Substitutions in an antibody Fv against a bacterial DNA-binding protein

The target is a bacterial DNA-binding protein, with this sequence: MLNAFRNYNRSNLLEVPKIKDLIYEIRGEQVMLDSDLALAYEVETRRINEAVARNKNKFPERFSWILTEDDLLNLRSQFATSSLKNNYGGRRYDIRVFTEQGVAMLATILKSKTAIEISIHIMDAFVTM

The starting Fv, numbered sequentially along each chain, is: VH: QVQLTESGPGLVAPSQSLSITCTVSGFSLRSYSMHWVRQPPGKGLEWLVVIQAIGNKDYNSALKSRLSISKDNSKSQVFLKMNSLQTDDTAMYYCARDELLDYWGQGTTLTVSS VL: DIELTQSPATLSVTPGDSVSLSCRASQSIDEYLHWYQQKSHESPRLLIKYGDSLESGIPSRFSGSGSGTDFTLSINSVETEDFGMYFCQQDYDDTLTFGGGTKLEIK

This is the structural model for those sequences.
């Protein structure tokens, strides 16, 4: 699964239809995962979470939050995967998600030309949902 | 309005077990990781264990065989258990919030003595 | 484990002085180093995150710098409320470790 997403991002990073496959619905909000944003921006997931932690005042909960166990169960149901249960032993870190507004804010912090271009395509993907 | 409060037994005999509780308010344990850190009298800080928002755990490798952590999200409580206590486990025990340890409780003192 | 060495162990100063506290890591930890203040009989308090980012509510006389192996906490014009212990902490790998601390005391 992760390798397939990685290959997807590498080969079609700027394609709006491919980015739409990475938008999920959690708590009635359209969101993207920190790991998928990291792949899109070609940075480590830690750098995405570091950006939020350095700039807490720019990320109210409605822009970005850490998935709860219930959120994670909902997310997994959207993958059409064979796994229907929590993976308690396999994950060390929590998963952060970003709404469209959260991604827009993240884009102002990352500031690279690549981040700006990718952010525009991500915003376009949210709009077409 | 974020608050963390540790409570524990105070005095415990060697070879017995520690059980301490961190009660939190002003935030949800469903959304934040929680850590335990201890400080022997007059000494520095030692990280013990983390429980993530989704329940995953990681331990100080030197102490892993003696430690367990759990939580009750609905009661806003995190629990630390440490087995086979020795006198050098005497310390202040703190709970702290998040990967950045941005809020700390006041600590609870454990003395391990005959 | 990644070792953090803080120096000096004790720093005696007069209010109004400016000071720098050192933290050195046994290997590169990028920017994954944080600073805490602990006053006598109090719990630690987060000051600086990720080497140089000031935590909300911390006075601007505190600043951090460095990356890789060498990190510095600076206090411009020390105030009487600043005396106490200062600890660095890394979360670069799976095991969190703290430095041994620097005691900032009144001369």
């Amino acid at each position: 699964m992760l390798n397939a997403f990685r290959n997807y991002n590498r080969s079609n990073l700027l394609e709006v239809p491919k980015i739409k496959d990475l938008i999920y619905e959690i708590r009635g909000e359209q969101v993207m995962l920190d790991s998928d944003l990291a792949l899109a921006y070609e940075v480590e997931t830690r750098r995405i979470n570091e950006a939020v932690a350095r700039n807490k005042n720019k990320f109210p909960e409605r822009f970005s939050w850490i998935l709860t166990e219930d959120d994670l169960l909902n997310l997994r149901s959207q993958f059409a995967t064979s796994s229907l249960k929590n993976n308690y032993g396999g994950r060390r870190y929590d998963i952060r998600v970003f709404t469209e507004q959260g991604v827009a804010m993240l884009a102002t912090i990352l500031k690279s030309k690549t981040a700006i271009e990718i952010s525009i395509h991500i915003m376009d993907a949210f709009v077409t949902m | 309005q974020v608050q963390l409060t540790e409570s524990g037994p105070g005095l415990v005999a060697p070879s017995q077990s520690l059980s301490i509780t961190c009660t939190v308010s002003g935030f949800s344990l469903r959304s934040y990781s929680m850590h335990w850190v201890r400080q022997p009298p007059g000494k520095g800080l030692e990280w013990l264990v983390v429980i993530q928002a989704i329940g995953n755990k990681d331990y100080n490798s030197a102490l892993k065989s003696r430690l367990s952590i759990s939580k009750d999200n609905s009661k806003s409580q995190v629990f630390l258990k440490m087995n086979s206590l020795q006198t050098d486990d005497t310390a202040m025990y703190y709970c702290a919030r998040d990967e950045l340890l941005d809020y700390w409780g006041q600590g609870t003192t454990l003395t391990v003595s005959s | 484990d990644i070792e953090l060495t803080q120096s000096p162990a004790t720093l005696s100063v007069t209010p109004g002085d400016s000071v720098s506290l050192s933290c050195r890591a046994s290997q590169s930890i990028d920017e994954y180093l944080h600073w805490y203040q602990q006053k006598s009989h109090e719990s630690p308090r987060l000051l600086i995150k990720y080497g140089d980012s000031l935590e909300s509510g911390i006075p601007s006389r505190f600043s951090g710098s460095g990356s890789g192996t060498d990190f510095t906490l600076s206090i411009n014009s020390v105030e009487t409320e600043d005396f106490g212990m200062y600890f660095c902490q890394q979360d670069y790998d799976d095991t969190l470790t703290f430095g041994g601390g620097t005691k900032l005391e009144i001369k």

All structures and binding effects here are computed estimates that still need testing by experiment.

1. For light Ser53Asp, the predicted effect on binding is essentially null. This CDR-L2 position lies against target Arg54 as either serine or aspartate, and the new charge forms no salt bridge. Light Lys49 also loses its hydrogen bond to the backbone of target Ala53. The starting design remains the reference.

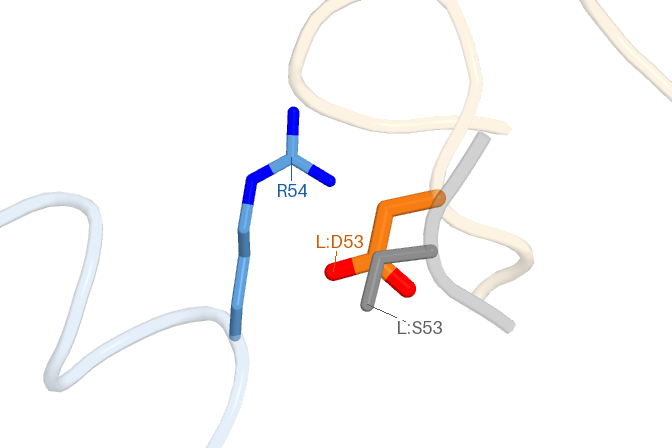
Light Ser53Asp beside target Arg54, with the old side chain gray, the new one orange and target residues blue. Dashes in these pictures mark polar contacts in a single prediction; the text follows the consensus of the predictions, so the two can differ.

2. Light Glu31Thr/Ser53Asp is computed to be favorable for binding. In CDR-L1, Glu31 presses against target Glu50, acid against acid. Threonine removes that pairing and hydrogen-bonds to target Arg47, while neighboring light Asp30 gains a salt bridge to the same arginine. Since Ser53Asp alone changes little, relieving the repulsion at position 31 probably explains the gain. Both substitutions enter the reference.

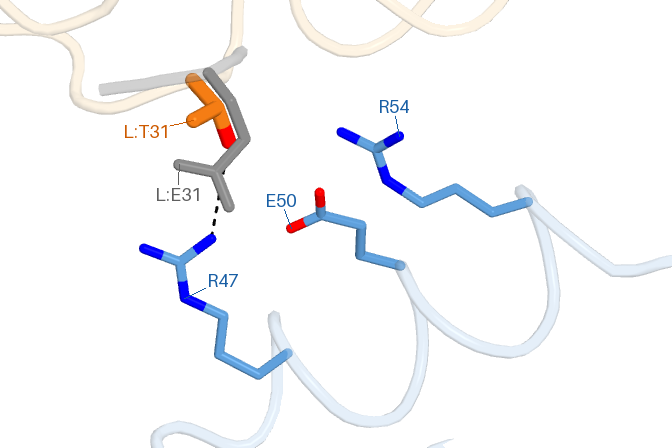
Light Glu31Thr with target Arg47, Glu50 and Arg54.

3. If you make heavy Lys57Arg with light Asp94Ser, predicted binding drops sharply. Heavy position 57, in CDR-H2, has no lasting contact with either side chain. Light Asp94, in CDR-L3, lies against target Arg92, forms a salt bridge with it and hydrogen-bonds to target Tyr93; serine keeps none of this. Losing the acid is the likelier cause, although the two changes are not separated. Neither is kept.

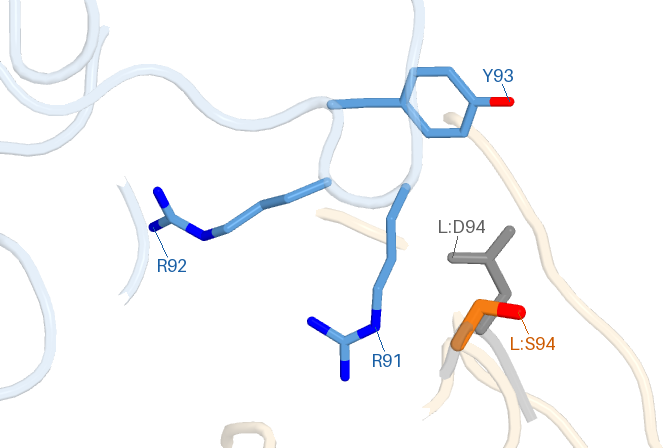
Light Asp94Ser with target Arg91, Arg92 and Tyr93.

4. The change is heavy Ser33His/Asn56Asp with light Tyr50His, and the predicted hold on the target is far looser. The variant cannot be placed reliably, so only the old contacts can guide us. Heavy Ser33 grazes target Asp94, heavy Asn56 rests on target Arg92, and light Tyr50 covers target Glu50, Ala53 and Arg54. A smaller ring may cover that helical patch poorly, but any of the three could be responsible. The reference stands.

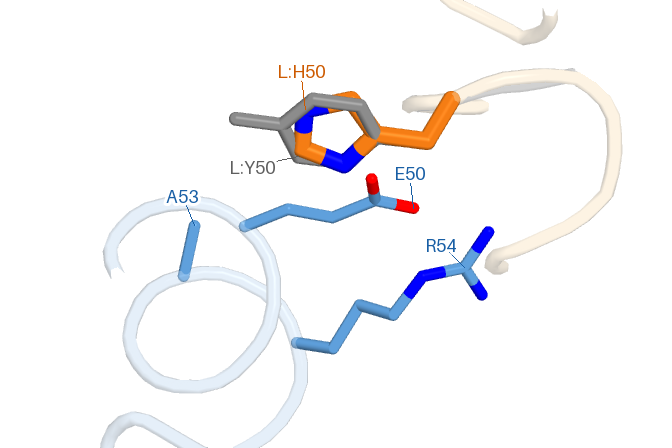
Light Tyr50His laid onto the earlier design's pose, with target Glu50, Ala53 and Arg54.

5. With heavy Ser28Pro/Arg30Ala and light Asp94Ser installed, the Fv is expected to be a much inferior binder. Again, no dependable binding mode emerges. In the reference's CDR-H1, Ser28 makes no stable contact and Arg30 leans on target Thr68. Sharing Asp94Ser with design 3 strengthens the suspicion that the acid facing target Arg92 matters, without proving it. All three are set aside.

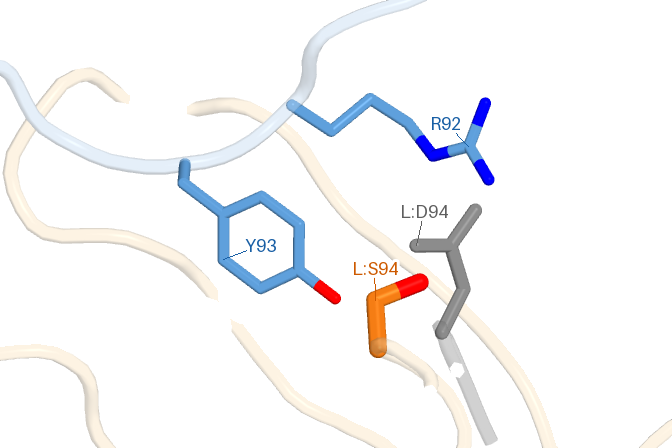
Light Asp94Ser laid onto the earlier design's pose, with target Arg92 and Tyr93.

6. Here the binder carries light Tyr32Trp and is predicted to outperform the reference. The CDR-L1 tyrosine rests on target Arg46 alone, whereas tryptophan reaches Arg46, Arg47 and Glu50. The broader indole plausibly suits these long helical side chains, offering a flat surface for their aliphatic stems and an electron-rich face for the arginines. This single substitution is carried forward.

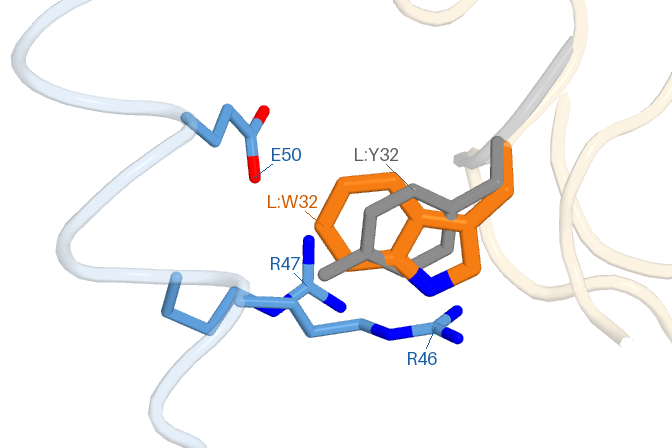
Light Tyr32Trp with target Arg46, Arg47 and Glu50.

7. For heavy Ser33Lys/Ile54Val with light Asp30Tyr, the computed effect is strongly unfavorable. Its placement on the target is too uncertain to read. Tyrosine cannot reproduce light Asp30's salt bridge to target Arg47, and valine shortens heavy Ile54, which lies against target Glu69 and Leu72. Lysine at heavy 33 could in principle pair with target Asp94, but may be too long for the space. The causes cannot be untangled, and the reference stays.

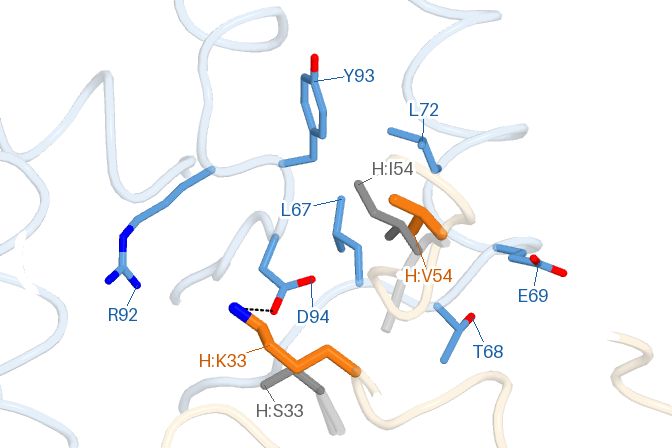
Heavy Ile54Val and Ser33Lys with target Leu67, Thr68, Glu69, Leu72, Arg92, Tyr93 and Asp94.

8. Heavy Arg30Ala is predicted to be unfavorable for binding. In this reference the arginine only brushes target Leu67 and Thr68, and alanine still sits against Thr68. The contacts do not explain the loss, and arginine is retained.

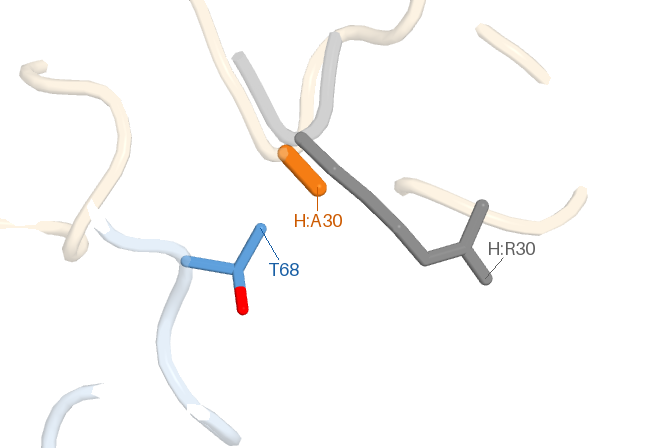
Heavy Arg30Ala beside target Thr68.

9. Make light Thr31Val/Asp53Ala/Tyr92Ile, and expected binding falls steeply. No trustworthy complex is obtained. Valine has threonine's shape but lacks the hydroxyl for bonding to target Arg47. Alanine shortens the residue lying on target Arg54, and isoleucine puts a branched side chain where the CDR-L3 backbone bonds to target Arg46. Three nonpolar replacements may suit this charged surface badly, but their shares are unknown. None is kept.

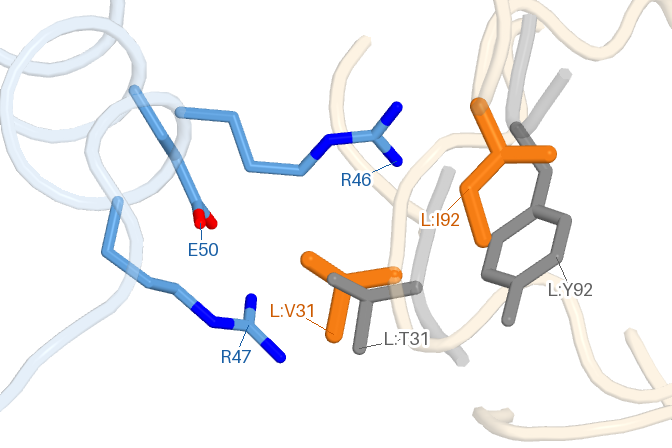
Light Thr31Val and Tyr92Ile laid onto the earlier design's pose, with target Arg46, Arg47 and Glu50.

10. The change is heavy Ser28Pro/Ser33Thr with light Asp93Ser, and the modelled hold is tighter. In CDR-H1, Thr33 hydrogen-bonds to target Asp94, which serine only skims. Heavy Glu99 gains a bond to that residue's backbone, despite their like charges, while heavy Gln52 loses its packing there. Pro28 makes no lasting contact, and light Ser93 just reaches target Arg92. Thr33 is the most visible explanation, though it is not isolated. All three join the reference.

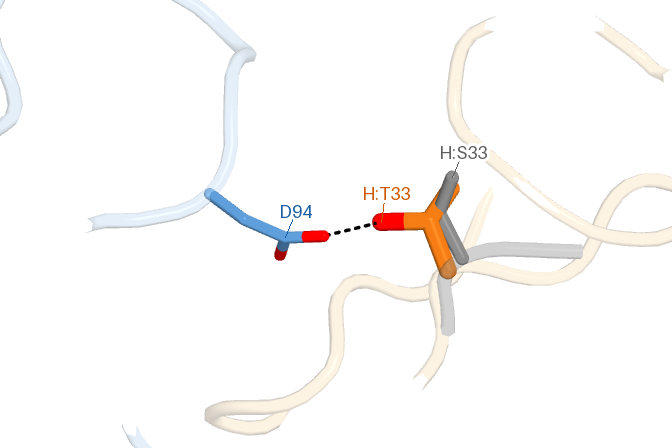
Heavy Ser33Thr beside target Asp94.

11. With heavy Gln52Gly installed, the Fv is predicted to be a roughly equivalent binder. This CDR-H2 glutamine bonds to the backbone of target Arg92 and lies against Arg92 and Tyr93; glycine makes only glancing contact with target Tyr93 and Asp94. The side chain looks well engaged but apparently contributes little overall. The reference is unchanged.

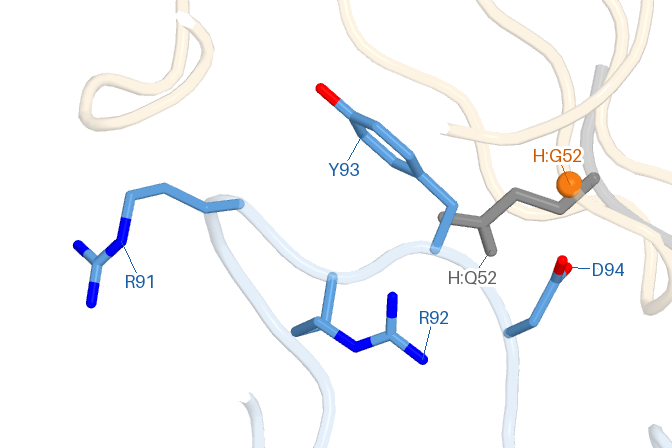
Heavy Gln52Gly with target Arg91, Arg92, Tyr93 and Asp94.

12. This design carries heavy Arg30Ser with light Trp32Tyr/Asp53Thr and is computed to underperform the reference. Ser30 still meets target Thr68, and Thr53 adds a hydrogen bond to target Arg54. Tyr32 keeps the contact with target Arg46 but trades packing on Glu50 for a hydrogen bond, while light Thr31 switches its bond from target Arg47 to Glu50. The new bonds do not rescue it. Designs 6 and 8 suggest that losing either tryptophan or arginine could cost something, and the reference keeps both.

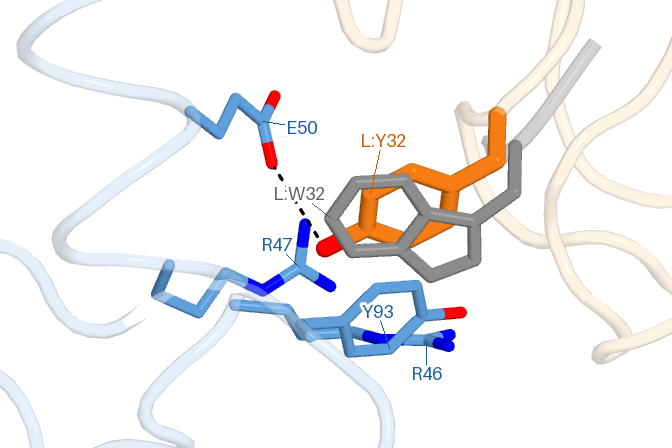
Light Trp32Tyr with target Arg46, Arg47, Glu50 and Tyr93.

13. For heavy Val50Leu/Gln52Gly, the predicted effect is about nil. Leucine reaches target Arg92, which the shorter valine does not hold. Glycine gives up the bond to the Arg92 backbone, and heavy Asn56 supplies one instead. CDR-H2 seems able to meet this target loop in several comparable ways. Neither substitution is adopted.

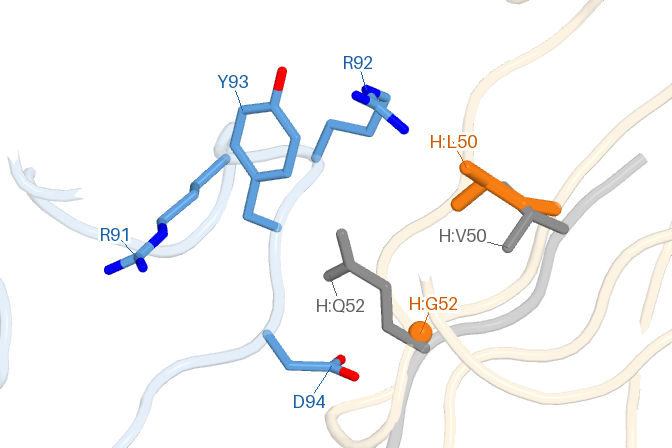
Heavy Gln52Gly and Val50Leu with target Arg91, Arg92, Tyr93 and Asp94.

14. Heavy Arg30Ala/Gln52Gly with light Gly51Ala is computed to be about neutral for binding. Ala30 stays on target Thr68, and light position 51 has no stable contact either way. As the glutamine's contacts fade, heavy Val50 and Asn56 engage target Tyr93 and heavy Ile54 meets target Ile95, while light Tyr92 loses its backbone bond to target Arg46. These shifts may offset the cost of Arg30Ala seen in design 8. The reference holds.

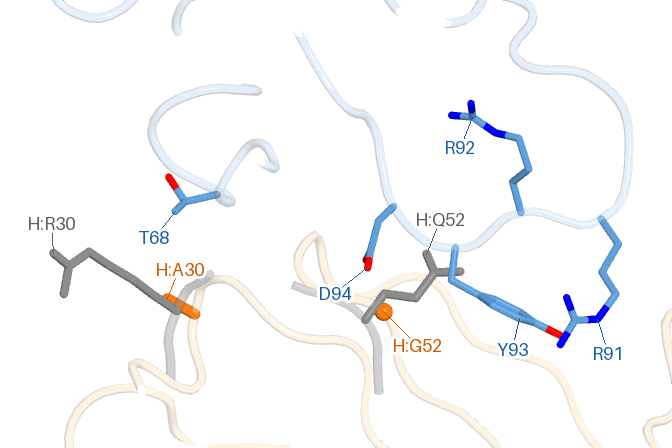
Heavy Gln52Gly and Arg30Ala with target Thr68, Arg91, Arg92, Tyr93 and Asp94.

15. If you make heavy Asp102Ile with light Glu55Gln/Tyr92Asp, predicted binding stays about where it is. Isoleucine removes the CDR-H3 salt bridge to target Lys56, and light position 55 remains without lasting contact. Light Asp92 loses the backbone bond to target Arg46, only grazing it and target Arg92, but light Ser93 gains a backbone bond to the latter. The Lys56 bridge appears dispensable in this combination. Nothing is carried forward.

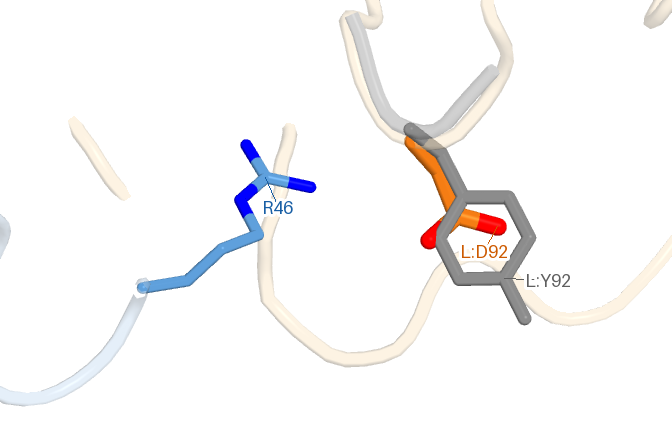
Light Tyr92Asp beside target Arg46.

16. The change is light Tyr92Asp alone, and the expected hold is neither appreciably tighter nor looser. This time the aspartate forms a salt bridge with target Arg46, replacing the tyrosine's backbone hydrogen bond. An exposed ion pair must compete with water, which may be why the exchange brings no clear gain. Tyrosine stays.

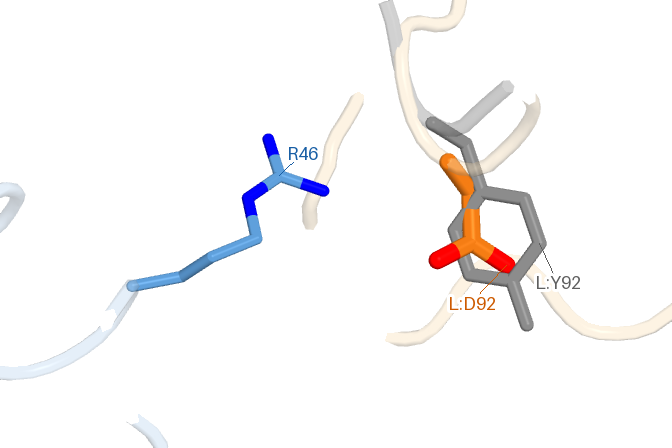
Light Tyr92Asp next to target Arg46.

17. With heavy Arg30Ala and light Tyr92Asp installed, the Fv is again predicted to bind about as well as the reference. Ala30 preserves the contact with target Thr68, while Asp92 only brushes target Arg46, so the salt bridge of design 16 is not a consistent feature. The contacts do not reveal why Arg30Ala is tolerated here. Neither substitution is kept.

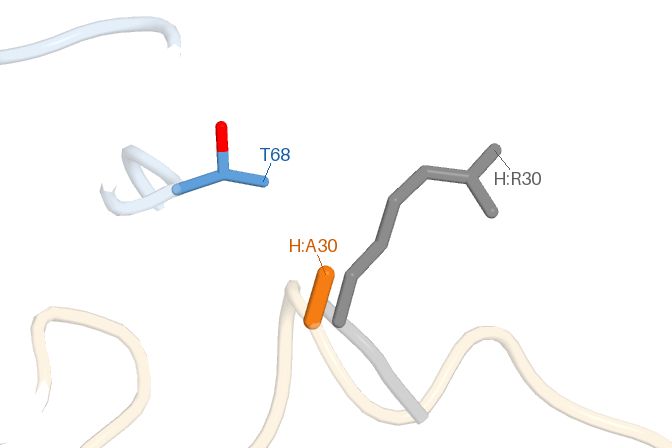
Heavy Arg30Ala next to target Thr68.

Design 10 is the best overall, predicted to bind far better than the start, with a confidently modelled interface. It carries heavy Ser28Pro/Ser33Thr and light Glu31Thr/Tyr32Trp/Ser53Asp/Asp93Ser, and its sequence is: VH: QVQLTESGPGLVAPSQSLSITCTVSGFPLRSYTMHWVRQPPGKGLEWLVVIQAIGNKDYNSALKSRLSISKDNSKSQVFLKMNSLQTDDTAMYYCARDELLDYWGQGTTLTVSS VL: DIELTQSPATLSVTPGDSVSLSCRASQSIDTWLHWYQQKSHESPRLLIKYGDDLESGIPSRFSGSGSGTDFTLSINSVETEDFGMYFCQQDYSDTLTFGGGTKLEIK

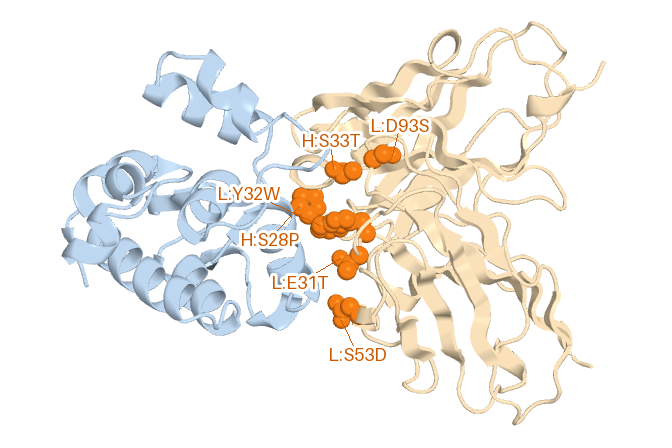
The whole final complex, with the target pale blue, the binder pale orange and side chains that differ from the start as orange spheres.

On the target's helical face, the predictions favor a broad aromatic at light 32 against Arg46 and Glu50, and a small, neutral hydrogen-bonding residue at light 31 beside Arg47. Light Asp30 and Asp52 supply acids for target Arg47 and Arg54, while light Tyr50 covers target Glu50, Ala53 and Arg54, though their individual contributions are untested.

At the target's Arg92 to Asp94 loop, the predictions favor an acid at light 94 and a compact hydroxyl side chain at heavy 33, both inferred from combined substitutions. Heavy Ile54 provides nonpolar contact with target Leu67 and Leu72. Heavy 52 and light 53 and 92 tolerate some change, and heavy Arg30 is worth retaining, although its value depends on context.

The predictions argue against an acid at light 31 facing target Glu50 and, more tentatively, against bulky residues at heavy 33 or stripping polar groups that face the target's arginines. An extra hydrogen bond or salt bridge is not by itself enough to improve predicted binding.